# Fitting a minibinder to SulA/ImuA

How does a small protein hold on to a surface that mixes an exposed strand edge, oily side chains and charged groups? Backbone needs hydrogen-bond partners, nonpolar groups tend to shun water, and charges are costly to bury. This is the problem posed by a site on cell division inhibitor SulA/protein ImuA from Oceanospirillaceae.

The target sequence, possibly one domain of the protein: MPATQSHSSSGLSYPLDQALNKGLVWQAAQQPCSSASVISSGYQQLNRELPQGGWQAGQVCEIYPHRYGCGDMHILLPVLATLSHQQQWIMMVAPPAIPYAPALTMAGIDTRRLLMVHPKDRKEALWCVEEGLRSGHCSAVMGWLPESDPNSIRRIQLACEASKNFCWLWPDARHQNSASAAPLRLQVTRISAEQANLRFIKRRGRWPGNAFSLSLNSATRTG

The starting binder, 65 residues long: MEKYSVIVENGNTIIIENGDIKIILIDPPPIKSIRFVKLEDGRKAIILTDENDKEYIFRFGKKKQ

Co-folded model of the target and the binder:
Amino acid sequence: MPATQSHSSSGLSYPLDQALNKGLVWQAAQQPCSSASVISSGYQQLNRELPQGGWQAGQVCEIYPHRYGCGDMHILLPVLATLSHQQQWIMMVAPPAIPYAPALTMAGIDTRRLLMVHPKDRKEALWCVEEGLRSGHCSAVMGWLPESDPNSIRRIQLACEASKNFCWLWPDARHQNSASAAPLRLQVTRISAEQANLRFIKRRGRWPGNAFSLSLNSATRTG
Amino acid sequence: MEKYSVIVENGNTIIIENGDIKIILIDPPPIKSIRFVKLEDGRKAIILTDENDKEYIFRFGKKKQ
């Protein structure tokens, strides 16, 4: 029975594209396809390592940099640029420093859509992330969470799924030694201004990945 | 009504803070009003209203049960 040909997968390679025909239509999937939006990371190598070919709405990604206290946002600049033009806010909870605005602007980010939140109490940062995701006004929430715990990460993942927003977290470094509800967990080692080494230590539905090198200039402007 | 301050810096950067939280907006759309409210469930909220009367509601804090 021939498989149904899909015409909507122009940006992604599906296993069925070479064998698509109309013979065997999946009529049993009468439920609306819960297709969360997927946005290219801006890097071909990173897209290959992401299970859906890009960043997926509704999935928290934990980022573990080589040194805590300075999240490496550089790998996110392309997706943030895309999201900043969608008429919604990008919320940054407790960033360790005020983002370097000229670099953000040069990356194409509309800084008028950035909302920075600095709660007095570090535990409040966890609630700010969850509430930002549930606000209805944010397409993305980023959280630097030195007081993170597994139950709080689980609540954040549930809020992320419900809102179908994007979420990147920089948890307590010791959290990476524990189980987590986050579907994606990524180690980042910045080698230079232009190169980083990445490794997924968790990818929902796939084995952890091998380390790979990412040229930070390969899909976006030089910086 | 919660006590808060609003500072406008260098054109349009808006800094909103009280003793619990600091919020920074870099060159946001024109803001007609800013309100702080305490919700019945114990959370606090900031309500921003733009010139087109669109409201953006941001909630903070742990919900009381």

Every verdict on binding comes from a predicted interface, so structures and outcomes alike are computed, not measured. Each mutant is built from and compared with the best design so far, the incumbent.

## Gly61Ser

What happens when a loop glycine becomes serine? Gly61Ser brings a predicted gain and is carried forward. Glycine only grazes the target's helical Glu124, Trp127 and Glu131, whereas serine rests against Glu124. Elsewhere, binder Asp27 gains a hydrogen bond to target Thr111. A small polar side chain plausibly suits the acidic neighbour while restraining the loop.

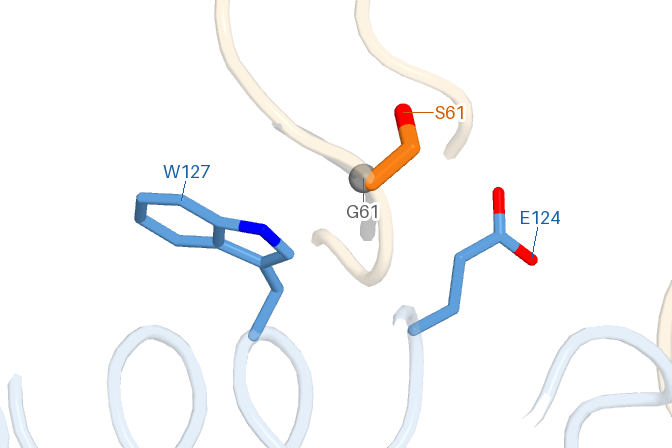
Gly61Ser beside target Glu124 and Trp127, with the old residue gray, the new one orange and the target's residues blue. Throughout, dashed lines are the polar contacts of just the one model drawn; some don't hold up in repeat predictions, and the text doesn't count them.

## Asp27Asn

Does the charge on this loop aspartate matter? Asp27Asn ranks about level with the incumbent, which stays. Aspartate's hydrogen bond to target Thr111 gives way to asparagine lying against Thr111 and Arg112, so the charge appears dispensable.

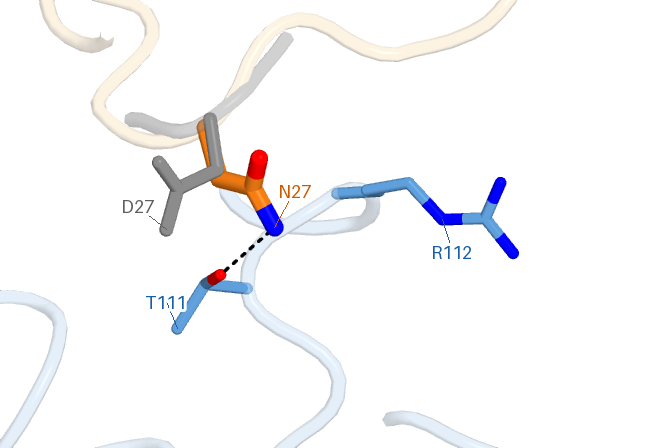
Asp27Asn near target Thr111 and Arg112, with the old binder laid onto the new pose.

## Phe58Leu

Can leucine stand in for phenylalanine on the binder's sixth strand? Phe58Leu ranks lower and is dropped. The ring reaches target Trp89, Met91, Leu115, Ser135, His137 and Cys138, while leucine keeps only Met91. Both side chains are oily, so the broad shape of the ring probably matters.

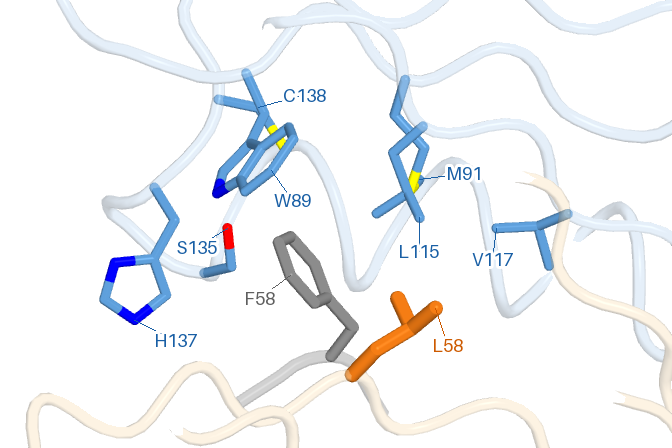
Phe58Leu among target Trp89, Met91, Leu115 and His137.

## Lys44His

What about histidine for a lysine on the fifth strand? Predicted affinity is lower with Lys44His, so lysine stays. It brushes target Glu124, whereas histidine finds no lasting partner. A long, positive side chain may attract that glutamate as a shorter, mostly neutral ring cannot.

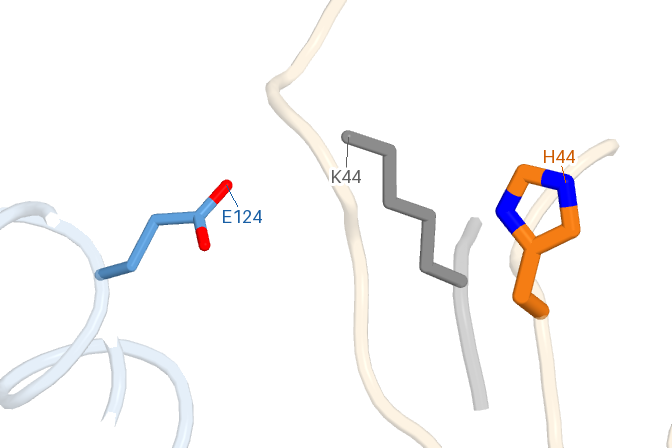
Lys44His near target Glu124.

## Asp20Gly, Ile26Glu and Asp27Lys

How does the binder take three edits in and around its third strand? Together, Asp20Gly, Ile26Glu and Asp27Lys cause a large predicted loss and are discarded. In the incumbent, Asp20 pairs backbones with target Lys120, Ile26 touches target Ala101, Thr111 and Met116, and Asp27 bonds to that same threonine. The mutant cannot be placed reliably. Putting a charge into isoleucine's largely nonpolar surroundings could be costly, but no edit can be singled out.

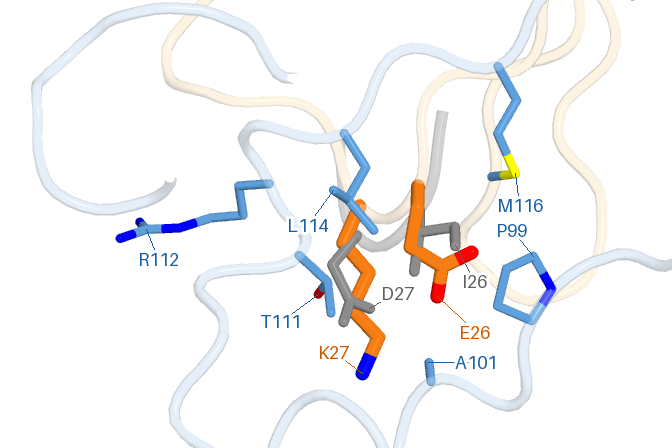
Ile26Glu and Asp27Lys near target Ala101, Thr111, Arg112 and Met116.

## Lys62Pro

What does proline do in place of this loop lysine? Lys62Pro is predicted to stabilize the complex and joins the incumbent. Either residue leans on target Trp127, so the contacts alone do not explain the gain. Proline may stiffen the loop while offering the tryptophan a compact nonpolar ring.

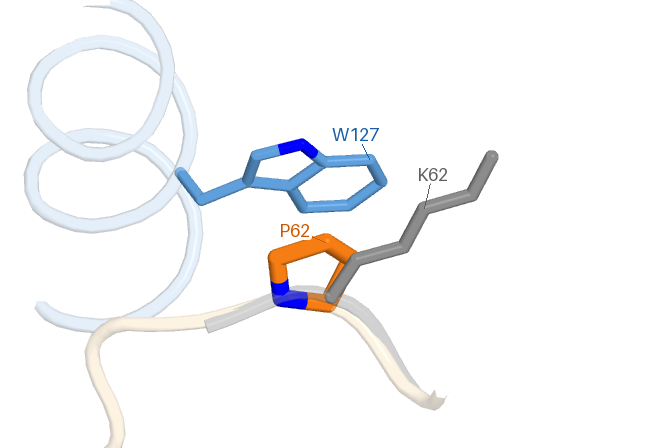
Lys62Pro beside target Trp127, with the old binder laid onto the new pose.

## Phe58Glu

Can an acid replace the sixth strand's phenylalanine? Phe58Glu ranks far lower and is set aside. The ring's contacts around target Trp89, Met91 and Leu115 give way to an uncertain binding position. Burying a carboxylate there would probably cost too much hydration.

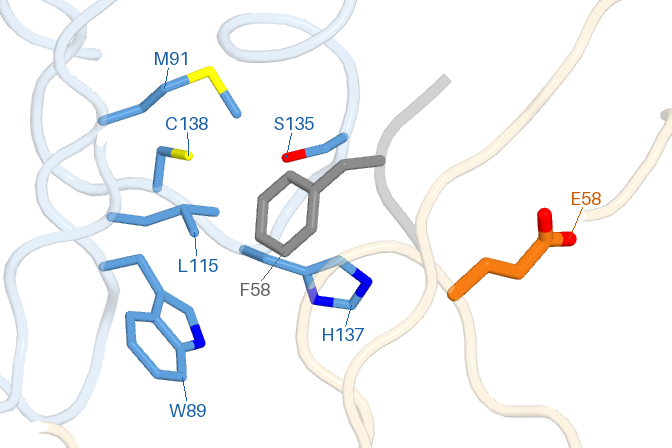
Phe58Glu laid onto the earlier pose, among target Trp89, Met91, Leu115 and His137.

## Phe58Arg

And a long, positive side chain? Phe58Arg also gives a large predicted loss, and phenylalanine remains. Where the ring sat among the target's nonpolar residues, no dependable arrangement emerges. Taken with leucine and glutamate, this suggests a need for uncharged, aromatic bulk.

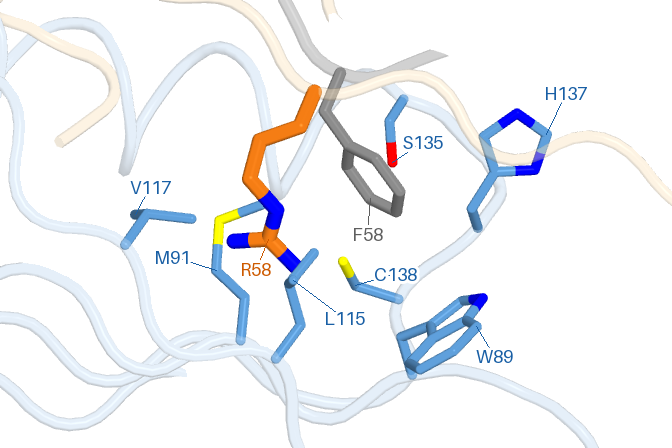
Phe58Arg laid onto the earlier pose, among target Trp89, Met91, Leu115 and His137.

## Pro30Tyr

What follows when a loop proline becomes tyrosine? Pro30Tyr is predicted to destabilize the complex and is not kept. Proline lies against target Trp89 and Arg112. Tyrosine leaves the tryptophan, hydrogen-bonds to target Asp110 and Arg112, and rests on Arg112 and Arg113. Meanwhile, binder Lys44 loses a salt bridge to target Glu124. The new polar bonds apparently fail to repay what is lost.

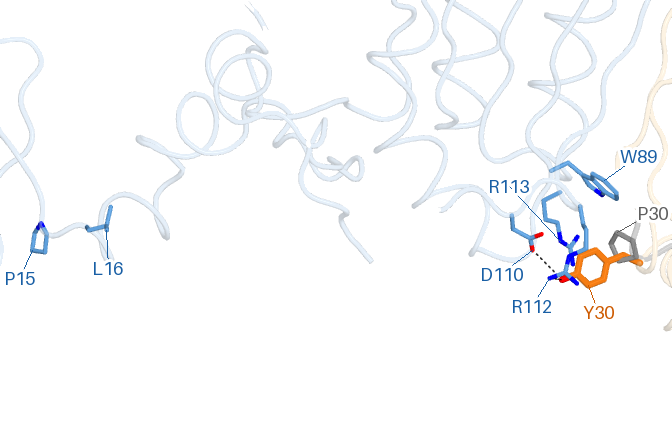
Pro30Tyr near target Trp89, Asp110, Arg112 and Arg113.

## Ile21Val, Ile26Pro and Lys63Pro

How do two third-strand edits combine with one in the tail? The mutant carrying Ile21Val, Ile26Pro and Lys63Pro ranks lower, and the incumbent stands. Valine preserves the contact with target Pro119. Binder Pro26 trades target Ala101 and Thr111 for Leu114 while keeping Met116, and binder Pro63 reaches target Trp127 where lysine had no regular partner. Proline in a strand is a reasonable suspect, though this mutant cannot separate the effects.

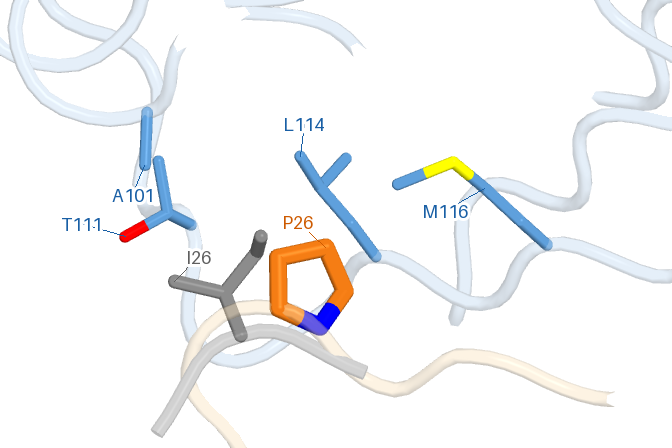
Ile26Pro near target Ala101, Thr111, Leu114 and Met116.

## Tyr56Lys

Can lysine do the job of the sixth strand's tyrosine? Predicted affinity is far lower for Tyr56Lys, so tyrosine stays. Both touch target Trp89 and His137, but a flexible, charged chain probably covers those rings less well. Contacts also slip elsewhere, including binder Leu48 on target Leu115.

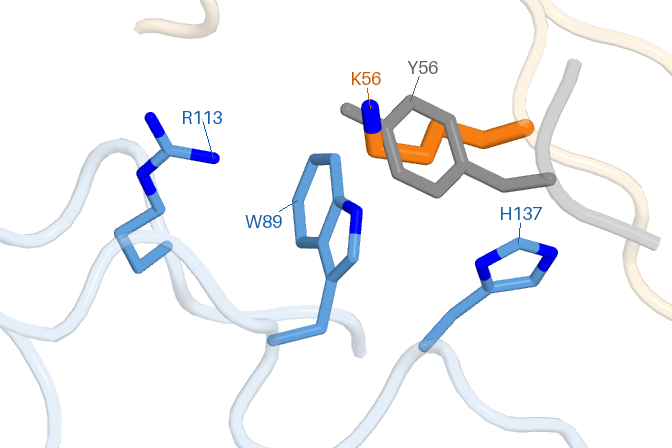
Tyr56Lys beside target Trp89, Arg113 and His137.

## Ile21Val, Asp27Asn and Ile57Val

What comes of trimming two strand isoleucines and neutralizing a loop aspartate? Ile21Val, Asp27Asn and Ile57Val together rank higher and make the new incumbent. Binder position 21 still touches target Pro119, and position 57 keeps its backbone hydrogen bond to target His137. Position 27, by now without a persistent contact, gains none. These contacts leave the gain unexplained, and the credit belongs to the set.

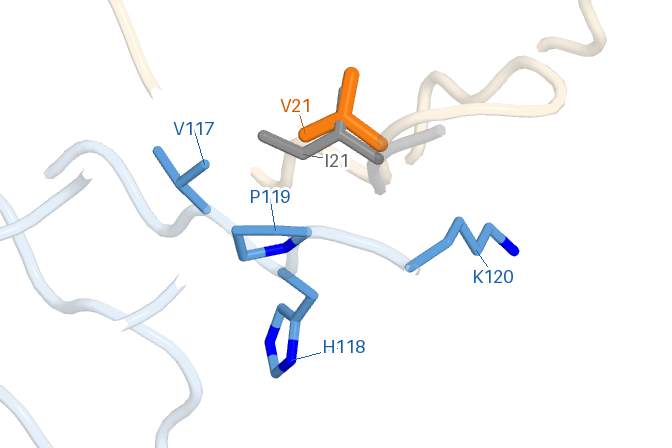
Ile21Val near target Val117, His118, Pro119 and Lys120, with the old binder laid onto the new pose.

## Ile26Pro

How does the third-strand proline fare alone? Ile26Pro yields a predicted loss and is rejected. Isoleucine's contacts with target Ala101 and Thr111 are replaced by contacts with Leu114 and Met116. The binder shifts, and its Pro30 leaves target Trp89 and Arg112. Proline's constrained backbone and missing amide hydrogen may distort the strand.

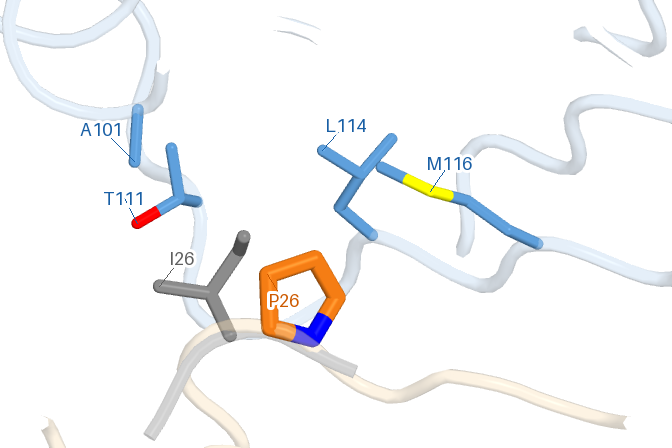
Ile26Pro among target Ala101, Thr111, Leu114 and Met116.

## Lys64Glu

Does reversing a charge in the tail register? Lys64Glu leaves predicted affinity essentially unchanged and is not adopted. Neither residue settles against the target, which probably explains the indifference.

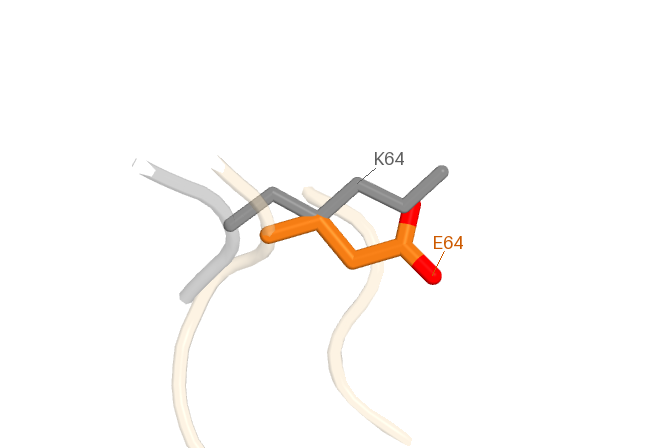
Lys64Glu, with no target residue close enough to be drawn.

## Asn18Gln

What does one extra methylene do on the second strand? Asn18Gln is predicted to destabilize the complex greatly, so asparagine stays. It only skims target Lys120, and glutamine holds no contact there. However, binder Asp20 loses its backbone hydrogen bond to that lysine. Asparagine may support the neighbouring turn, since its own contact hardly accounts for so large a loss.

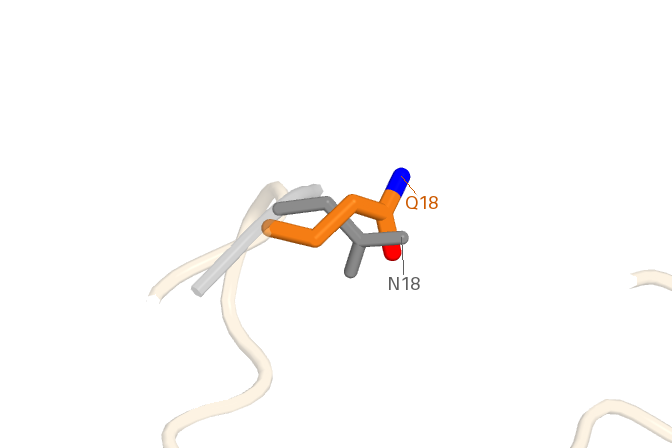
Asn18Gln, with no target residue near enough to appear.

## Val21Thr

Can threonine replace a similarly shaped valine on the third strand? Val21Thr ranks far lower, and valine is retained. Valine sits against target Pro119, while threonine only brushes it and its neighbours. The backbone bond from binder Asp20 to target Lys120 again disappears. Since isoleucine and valine both serve here, the hydroxyl is the likely liability.

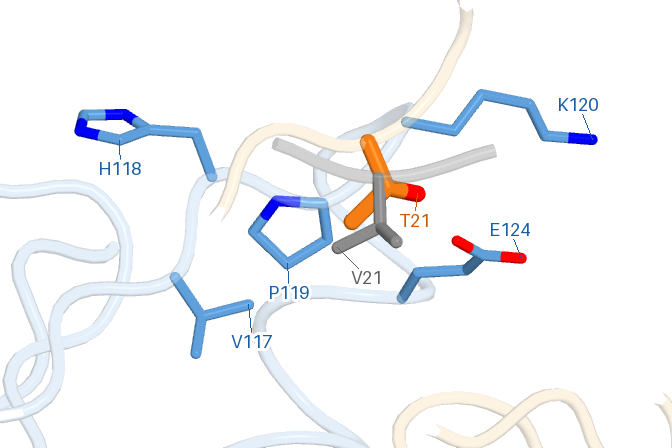
Val21Thr near target Val117, His118, Pro119, Lys120 and Glu124.

## What this target wants

The best design carries Ile21Val, Asp27Asn, Ile57Val, Gly61Ser and Lys62Pro. It ranks far higher than the start, with a confidently predicted interface.

Its sequence: MEKYSVIVENGNTIIIENGDVKIILINPPPIKSIRFVKLEDGRKAIILTDENDKEYVFRFSPKKQ

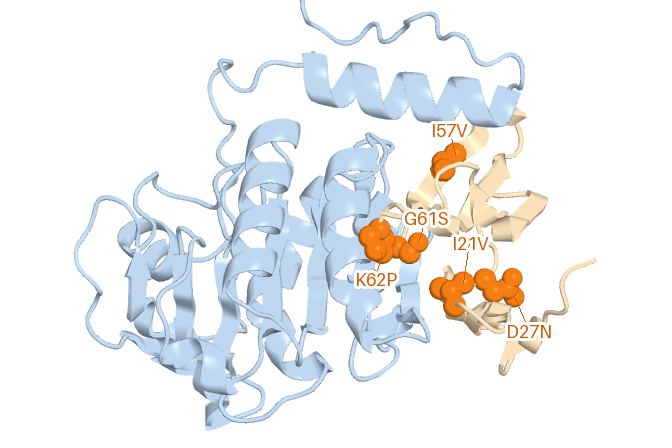
The whole final complex, with the target pale blue, the binder pale orange and side chains that differ from the start as orange spheres.

The predictions favor a binder that pairs with the target's strand edge, the backbones of its Asp20, Lys22 and Ile24 bonding to target Lys120, His118 and Met116. Alongside, they favor branched, nonpolar binder residues at 21 and 26. Around target Trp89 and His137, they prefer aromatic rings at binder positions 56 and 58, with Pro30 also covering the tryptophan.

Facing the target's helix, the favored binder has a small serine at 61 and a rigid proline at 62, while its Arg43 and Lys44 form salt bridges with target Glu131 and Glu124. It also keeps Asn18, despite that residue's minimal contact.

On the binder, the predictions argue against charge or leucine at 58, lysine at 56, threonine at 21, proline at 26, tyrosine at 30, histidine at 44 and glutamine at 18. Charge at 27 and 64 appears to matter little in the single edits tried.